# Fitting a nanobody to the surface of LpqN

How does a binder cover greasy side chains without stranding the polar groups among them? That was the problem posed by this site on the Mycolicibacterium lipoprotein LpqN, where strands, loops and a helix brought hydrocarbon, hydroxyls and an acid close together. Our binder was a nanobody, numbered sequentially along its chain rather than by an antibody scheme, as was the target.

Target: MLTLQPASSGQPVLAIPQPAGWERNTTLDSQIVRGVIVNQSMRANDFTPNAVVTASQGPQGIDSEQKVIDAELTGLNQHGMTVETAEAGVVCGHASMRVGYTLEGRPVNAVIVGVRNGDTYYSAVVTMQTADPTNADYVRDMNTILGGFQVWF

Starting nanobody: QVQLVESGGGLVQAGGSLRLSCTASGYTKGIYVMAWYRQAPGKERELVAAITYSGNLAYADSVKGRFTISRDNTKNTVSLQMDSLKPEDTAVYYCNADKGLYGVPSDDVFWGQGTQVTVSS

The two are predicted to dock like this:
Amino acid sequence: MLTLQPASSGQPVLAIPQPAGWERNTTLDSQIVRGVIVNQSMRANDFTPNAVVTASQGPQGIDSEQKVIDAELTGLNQHGMTVETAEAGVVCGHASMRVGYTLEGRPVNAVIVGVRNGDTYYSAVVTMQTADPTNADYVRDMNTILGGFQVWF
Amino acid sequence: QVQLVESGGGLVQAGGSLRLSCTASGYTKGIYVMAWYRQAPGKERELVAAITYSGNLAYADSVKGRFTISRDNTKNTVSLQMDSLKPEDTAVYYCNADKGLYGVPSDDVFWGQGTQVTVSS
């Protein structure tokens, strides 16, 4: 498990599984991009598969965990991505949505979690993409990473 | 290639206000995060504020309640309203655009050239 500490007070602690072959990359670390792991051995078409964990405060006026998720879906749509698959769920007691879409010909899969802490709502997202969706080892590792996403206080 | 152009910096007295603006051009599809960072002389660059395409926010604790970030996705513009300015806000402010959610990590972060903000006491 890779554990990622909150960037600011009130944000949750985040964790994802880190299967063999997936390495921590800190180049994109920021107050929103909380952690990245990459797998160089699965590189295809000049693209290295990666998992990116982001966390941020939900937009002004948000009053439910589902509305955090709805805002993320609206943002994807406004940025030109069409959600192809969507499955509602729960992560550590918080509302979640697992989504699939395509970015520049690459399949993207993400788990979006709406997280309430007091009167404040946060978005926590793990996003994975590859240039070779037929790689069975990638699909296994992707399902492990996305399925093991954890958020807590 | 994404190009970021900042404007709005300058000299202001403590307690005053400034508004920074940054416009992204070029291949802007996939920009998930737009942000402002700042770097004071002899200090490391630090995040000031960030906003995602969906409107999610992050602020440094030192600017909460005084600074407001906003984003216009139709113009690819991010703005930073800076109120109640203090001398410790003096820094070069950099616009940042980040496709980290949607692209390869090392090739998807873009920076502006920076704009100076100076707050006199």

Every structure and binding effect described here was computed, not measured. A script chose the replacements, all in the nanobody, and each candidate was compared with the working design, the best one so far.

## 1. T52I/S54I

We began in CDR2, where T52 rested against target I32 and S54 hydrogen-bonded to target E72. The pair was predicted to be deleterious. No reliable complex emerged, and either isoleucine could have been responsible.

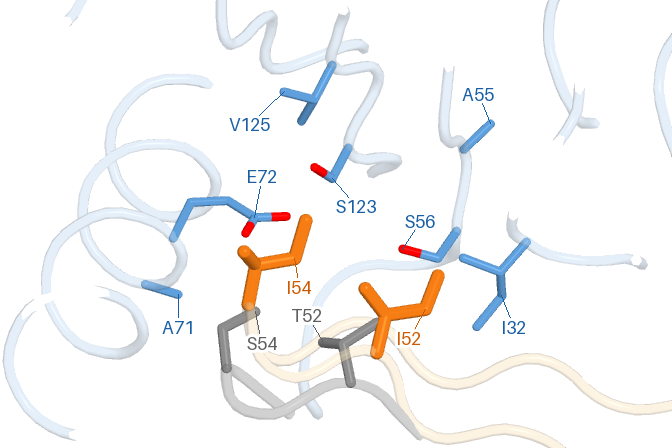
T52I/S54I overlaid on the earlier pose near target I32 and E72, with old side chains gray, new ones orange and target residues blue. Each close-up shows one of several predicted models, with close polar atoms joined by dashes; some don't hold up in repeat predictions, and the text doesn't count them.

## 2. S54F/L101W

This candidate changed the same serine along with CDR3's L101, which lay on target T127 and bonded through its backbone to target Q129. The calculation disfavored it. Its placement was uncertain, perhaps because one or both rings lacked room.

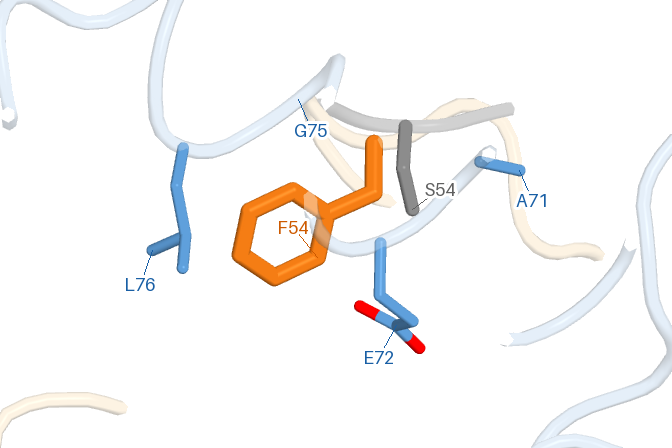
S54F beside target A71, E72, G75 and L76.

## 3. S54L

Here only S54, the partner of target E72, changed. Leucine was predicted to be deleterious, leaving no dependable binding geometry. With the replacement isolated, we could infer that space beside the target helix was probably tight.

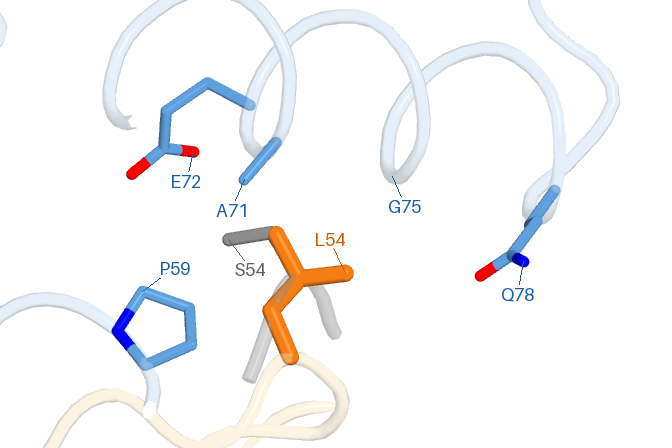
S54L near target P59, E72 and G75.

## 4. S54L/G100D

The leucine at the E72 contact was joined by a replacement of G100, which grazed target L28 and V52. This too was disfavored by the calculation, with no trustworthy pose. Since S54L had done that alone, we learned little about the aspartate.

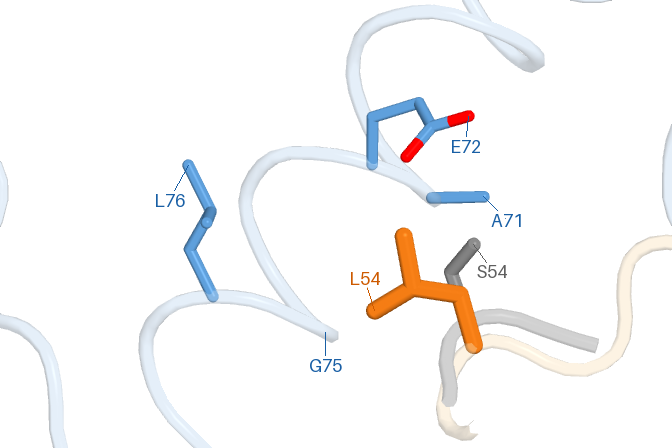
S54L among target A71, E72, G75 and L76.

## 5. Y32R/L101M

Y32 in CDR1 only brushed target E72, while L101 met target T127 and Q129. The predicted effect was neutral, and the working design stayed. Arginine skimmed target T54 and T127, methionine settled on target L103, and binder V104 left target F47. Contacts seemed to have been traded without net gain.

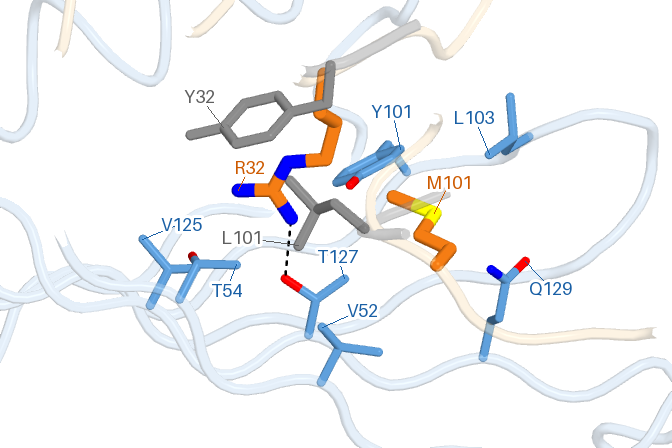
Y32R/L101M near target T54, L103, T127 and Q129.

## 6. S54Y/N56T

Both original residues hydrogen-bonded to target E72, and N56 also bonded to target S56 and S123 while lying against target Q57. The calculation disfavored the combination and could not place it reliably. Tyrosine's bulk or threonine's shorter reach might have disrupted this polar cluster.

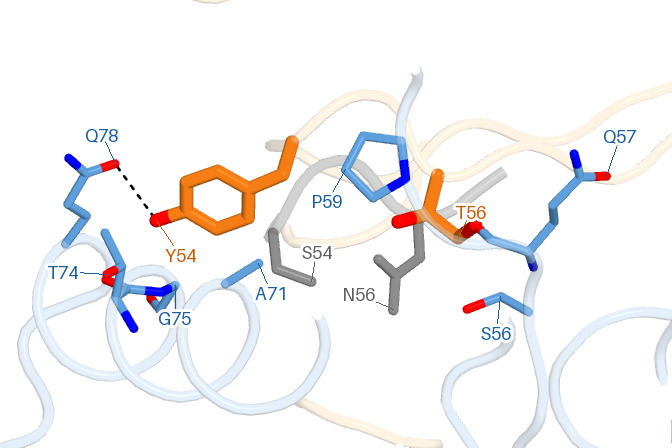
S54Y/N56T near target S56, Q57, A71 and G75.

## 7. L57V/P105K

L57 made a backbone-to-backbone hydrogen bond with target Q57, and P105 sat on target L28. Together the replacements were predicted to be neutral and were not kept. Valine preserved the bond, which uses no side-chain atoms, while lysine merely approached target D46.

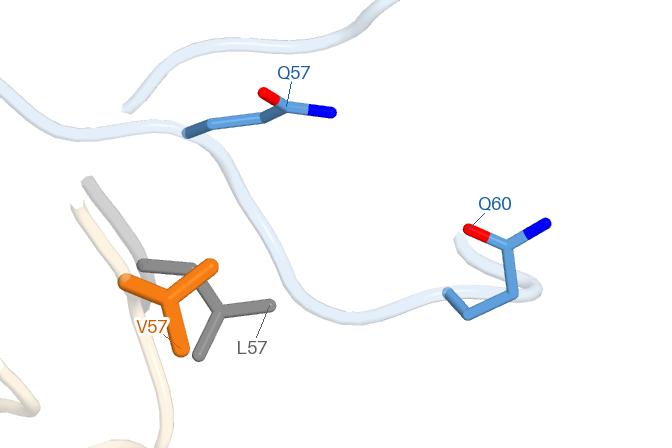
L57V beside target Q57 and Q60.

## 8. Y53F

Y53 leaned on G75 and H79 of the target helix. Removing its hydroxyl was predicted to be beneficial, and this became the working design. Phenylalanine kept both contacts and added target L76, suggesting that a plain nonpolar ring suited the spot. Elsewhere, binder V104 moved from target F47 to L28, and binder V33 lost its packing on target I32.

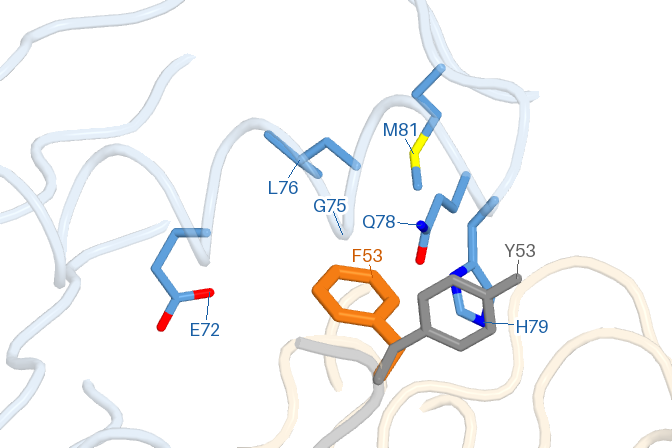
Y53F against target G75, L76 and H79.

## 9. K29L

K29 in CDR1 made only glancing contact with target H79. Leucine was disfavored by the calculation, and no credible pose remained. So slight an original contact did not explain the result.

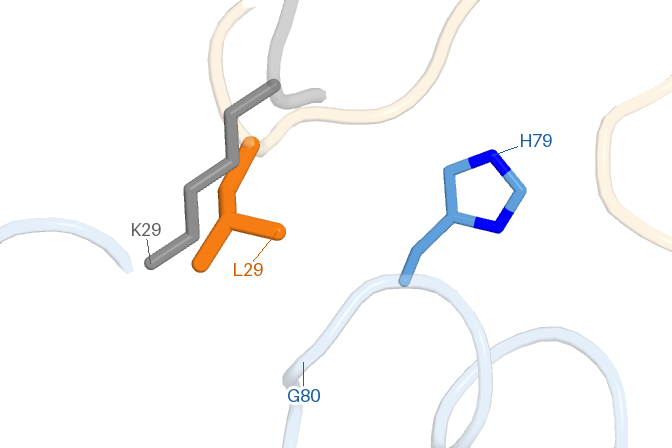
K29L overlaid on the earlier pose near target H79 and G80.

## 10. K29L/L57I

Next, the replacement near target H79 was combined with one at L57, the backbone partner of target Q57. The pair was predicted to be strongly deleterious, with no settled arrangement. K29L was already a liability, and isoleucine may have added to it, but was never tried alone.

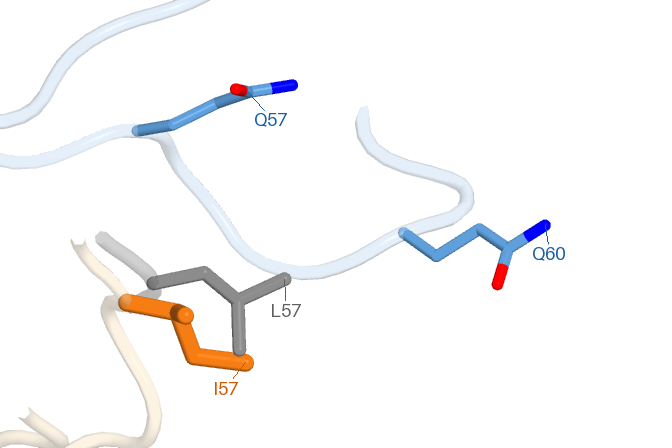
L57I beside target Q57 and Q60.

## 11. N56E

N56 was hydrogen-bonded to target S56, E72 and S123, and packed against target S56 and Q57. The calculation strongly disfavored glutamate and found no reliable complex. An amide can both donate and accept hydrogen bonds, whereas a carboxylate only accepts. This longer side chain would probably also have put negative charge next to target E72.

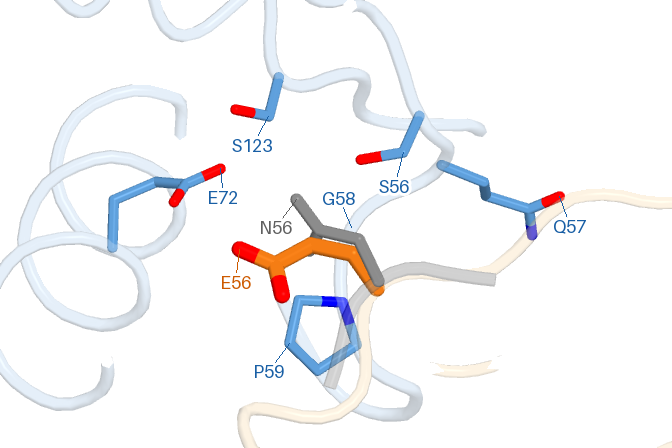
N56E among target S56, Q57, E72 and S123.

## 12. S54D/N56S

Both CDR2 partners of target E72 changed together. The prediction was strongly deleterious, and the pose was unresolved. Aspartate might have repelled that glutamate, or serine might have been too short to maintain the asparagine's bonds.

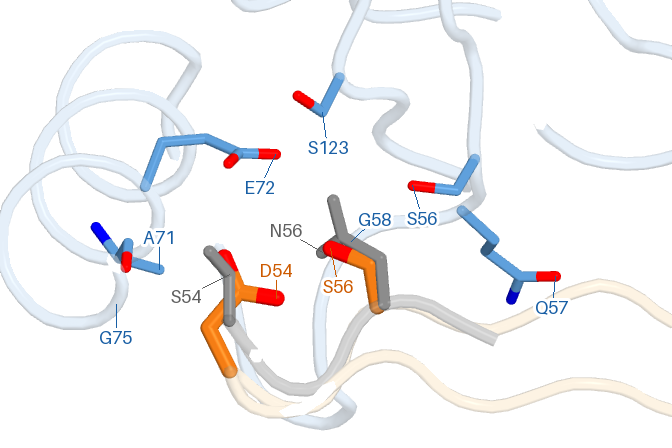
S54D/N56S near target S56, E72 and S123.

## 13. Y32W/Y59F

In the working design, Y32 now lay on target T54 and hydrogen-bonded to it, while Y59 grazed target Q31. The calculation favored this candidate, and both replacements were carried forward. Tryptophan covered target I32 and V33, F59 remained peripheral, and binder V104 left target L28. A broader ring on a greasy patch was a plausible explanation, though the two effects were not separated.

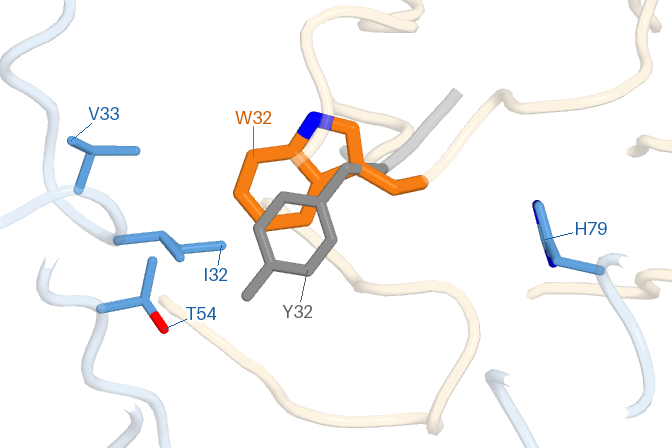
Y32W near target I32, V33 and T54.

## 14. L57Q/Y102Q

L57 held its backbone bond to target Q57, and Y102 in CDR3 rested on target T127. These replacements were predicted to be deleterious. The nanobody shifted, keeping that bond and bringing its T52 onto target I32, but Q102 only skimmed target F47, R106 and Q129. Lost aromatic packing may have been the cost, although L57Q could have contributed.

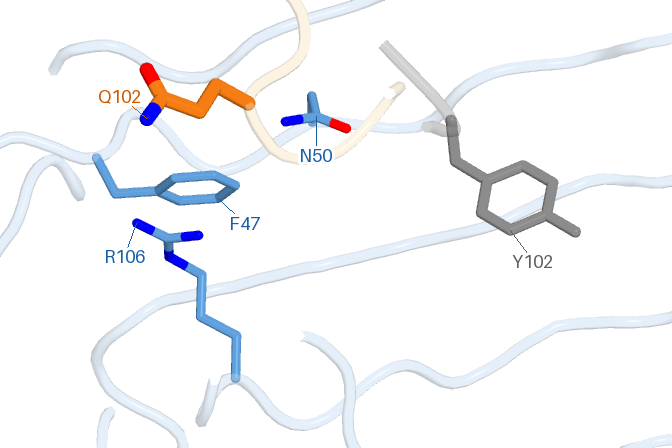
Y102Q near target F47, N50 and R106, with the old binder overlaid on the new pose.

## 15. I31M/S54G

I31 bonded through its backbone to target H79, and S54 still bonded to target E72. This pair was strongly favored by the calculation and became the working design.

M31 only brushed target H79, and G54 lightly touched target P59 and G75. Binder F53 moved from target G75 and L76 to Q78, binder N56 lost its bond to target S123, and framework D61 gained hydrogen bonds to target S9. The serine's bond was therefore dispensable in this combination. Glycine's small size or flexibility may have let the nanobody reseat, though methionine's share was unknown.

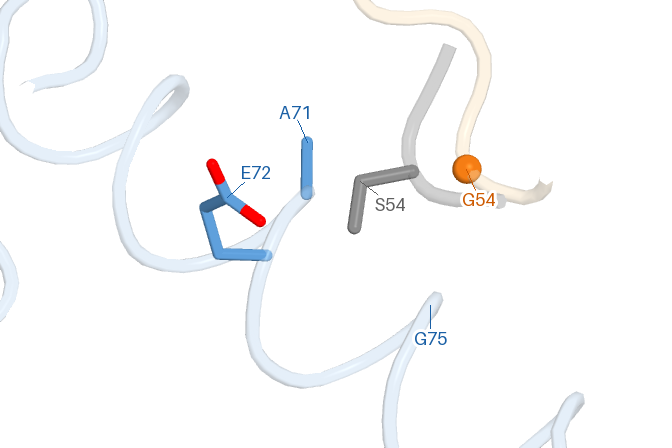
S54G beside target A71, E72 and G75.

## 16. L57H/D107V

L57 now packed on target Q57 as well as bonding to its backbone, while D107 lay at the fringe of target L28. The calculation strongly disfavored the pair, giving no dependable pose. Histidine might have disturbed the backbone pairing, or valine the shape of CDR3; the contacts could not decide.

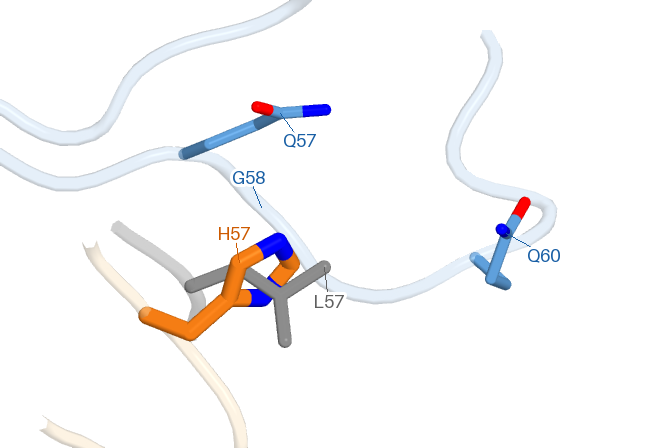
L57H near target Q57, G58 and Q60.

## What the site asked of a binder

The best design was candidate 15, carrying I31M/Y32W/Y53F/S54G/Y59F. It had a confidently modelled interface and was strongly favored over the start by the calculation.

Final nanobody: QVQLVESGGGLVQAGGSLRLSCTASGYTKGMWVMAWYRQAPGKERELVAAITFGGNLAFADSVKGRFTISRDNTKNTVSLQMDSLKPEDTAVYYCNADKGLYGVPSDDVFWGQGTQVTVSS

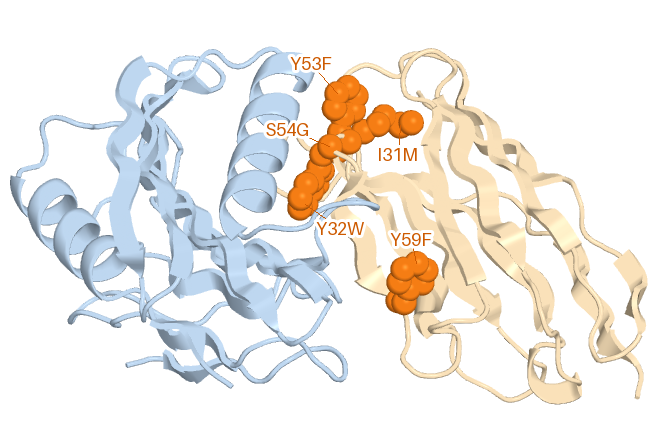
The final complex, with the target pale blue, the nanobody pale orange and the side chains that differ from the start as orange spheres.

The predictions favored aromatic cover for the target's nonpolar surfaces. Binder W32 lay across target I32, V33 and T54, and binder F53 met target Q78 and H79. Binder Y102 ended up along the target helix, hydrogen-bonding to E72. Aliphatic residues filled in around them, with binder V33 and A58 on target I32, binder L101 and V104 on target L103, and binder P105 on target L28, V33 and V52.

On the polar side, the predictions favored keeping the binder's N56 amide for target S56 and E72. Backbone bonds joined binder L57 to target Q57 and binder G30 to target H79, while framework D61 and K64 bonded to the target's S8–S9 loop.

At binder position 54, the predictions favored a very small residue: every candidate with something larger than serine was disfavored, though only leucine was tried alone. They also argued against an acid at binder position 56 and, for reasons the contacts left unclear, against exchanging binder K29 for leucine.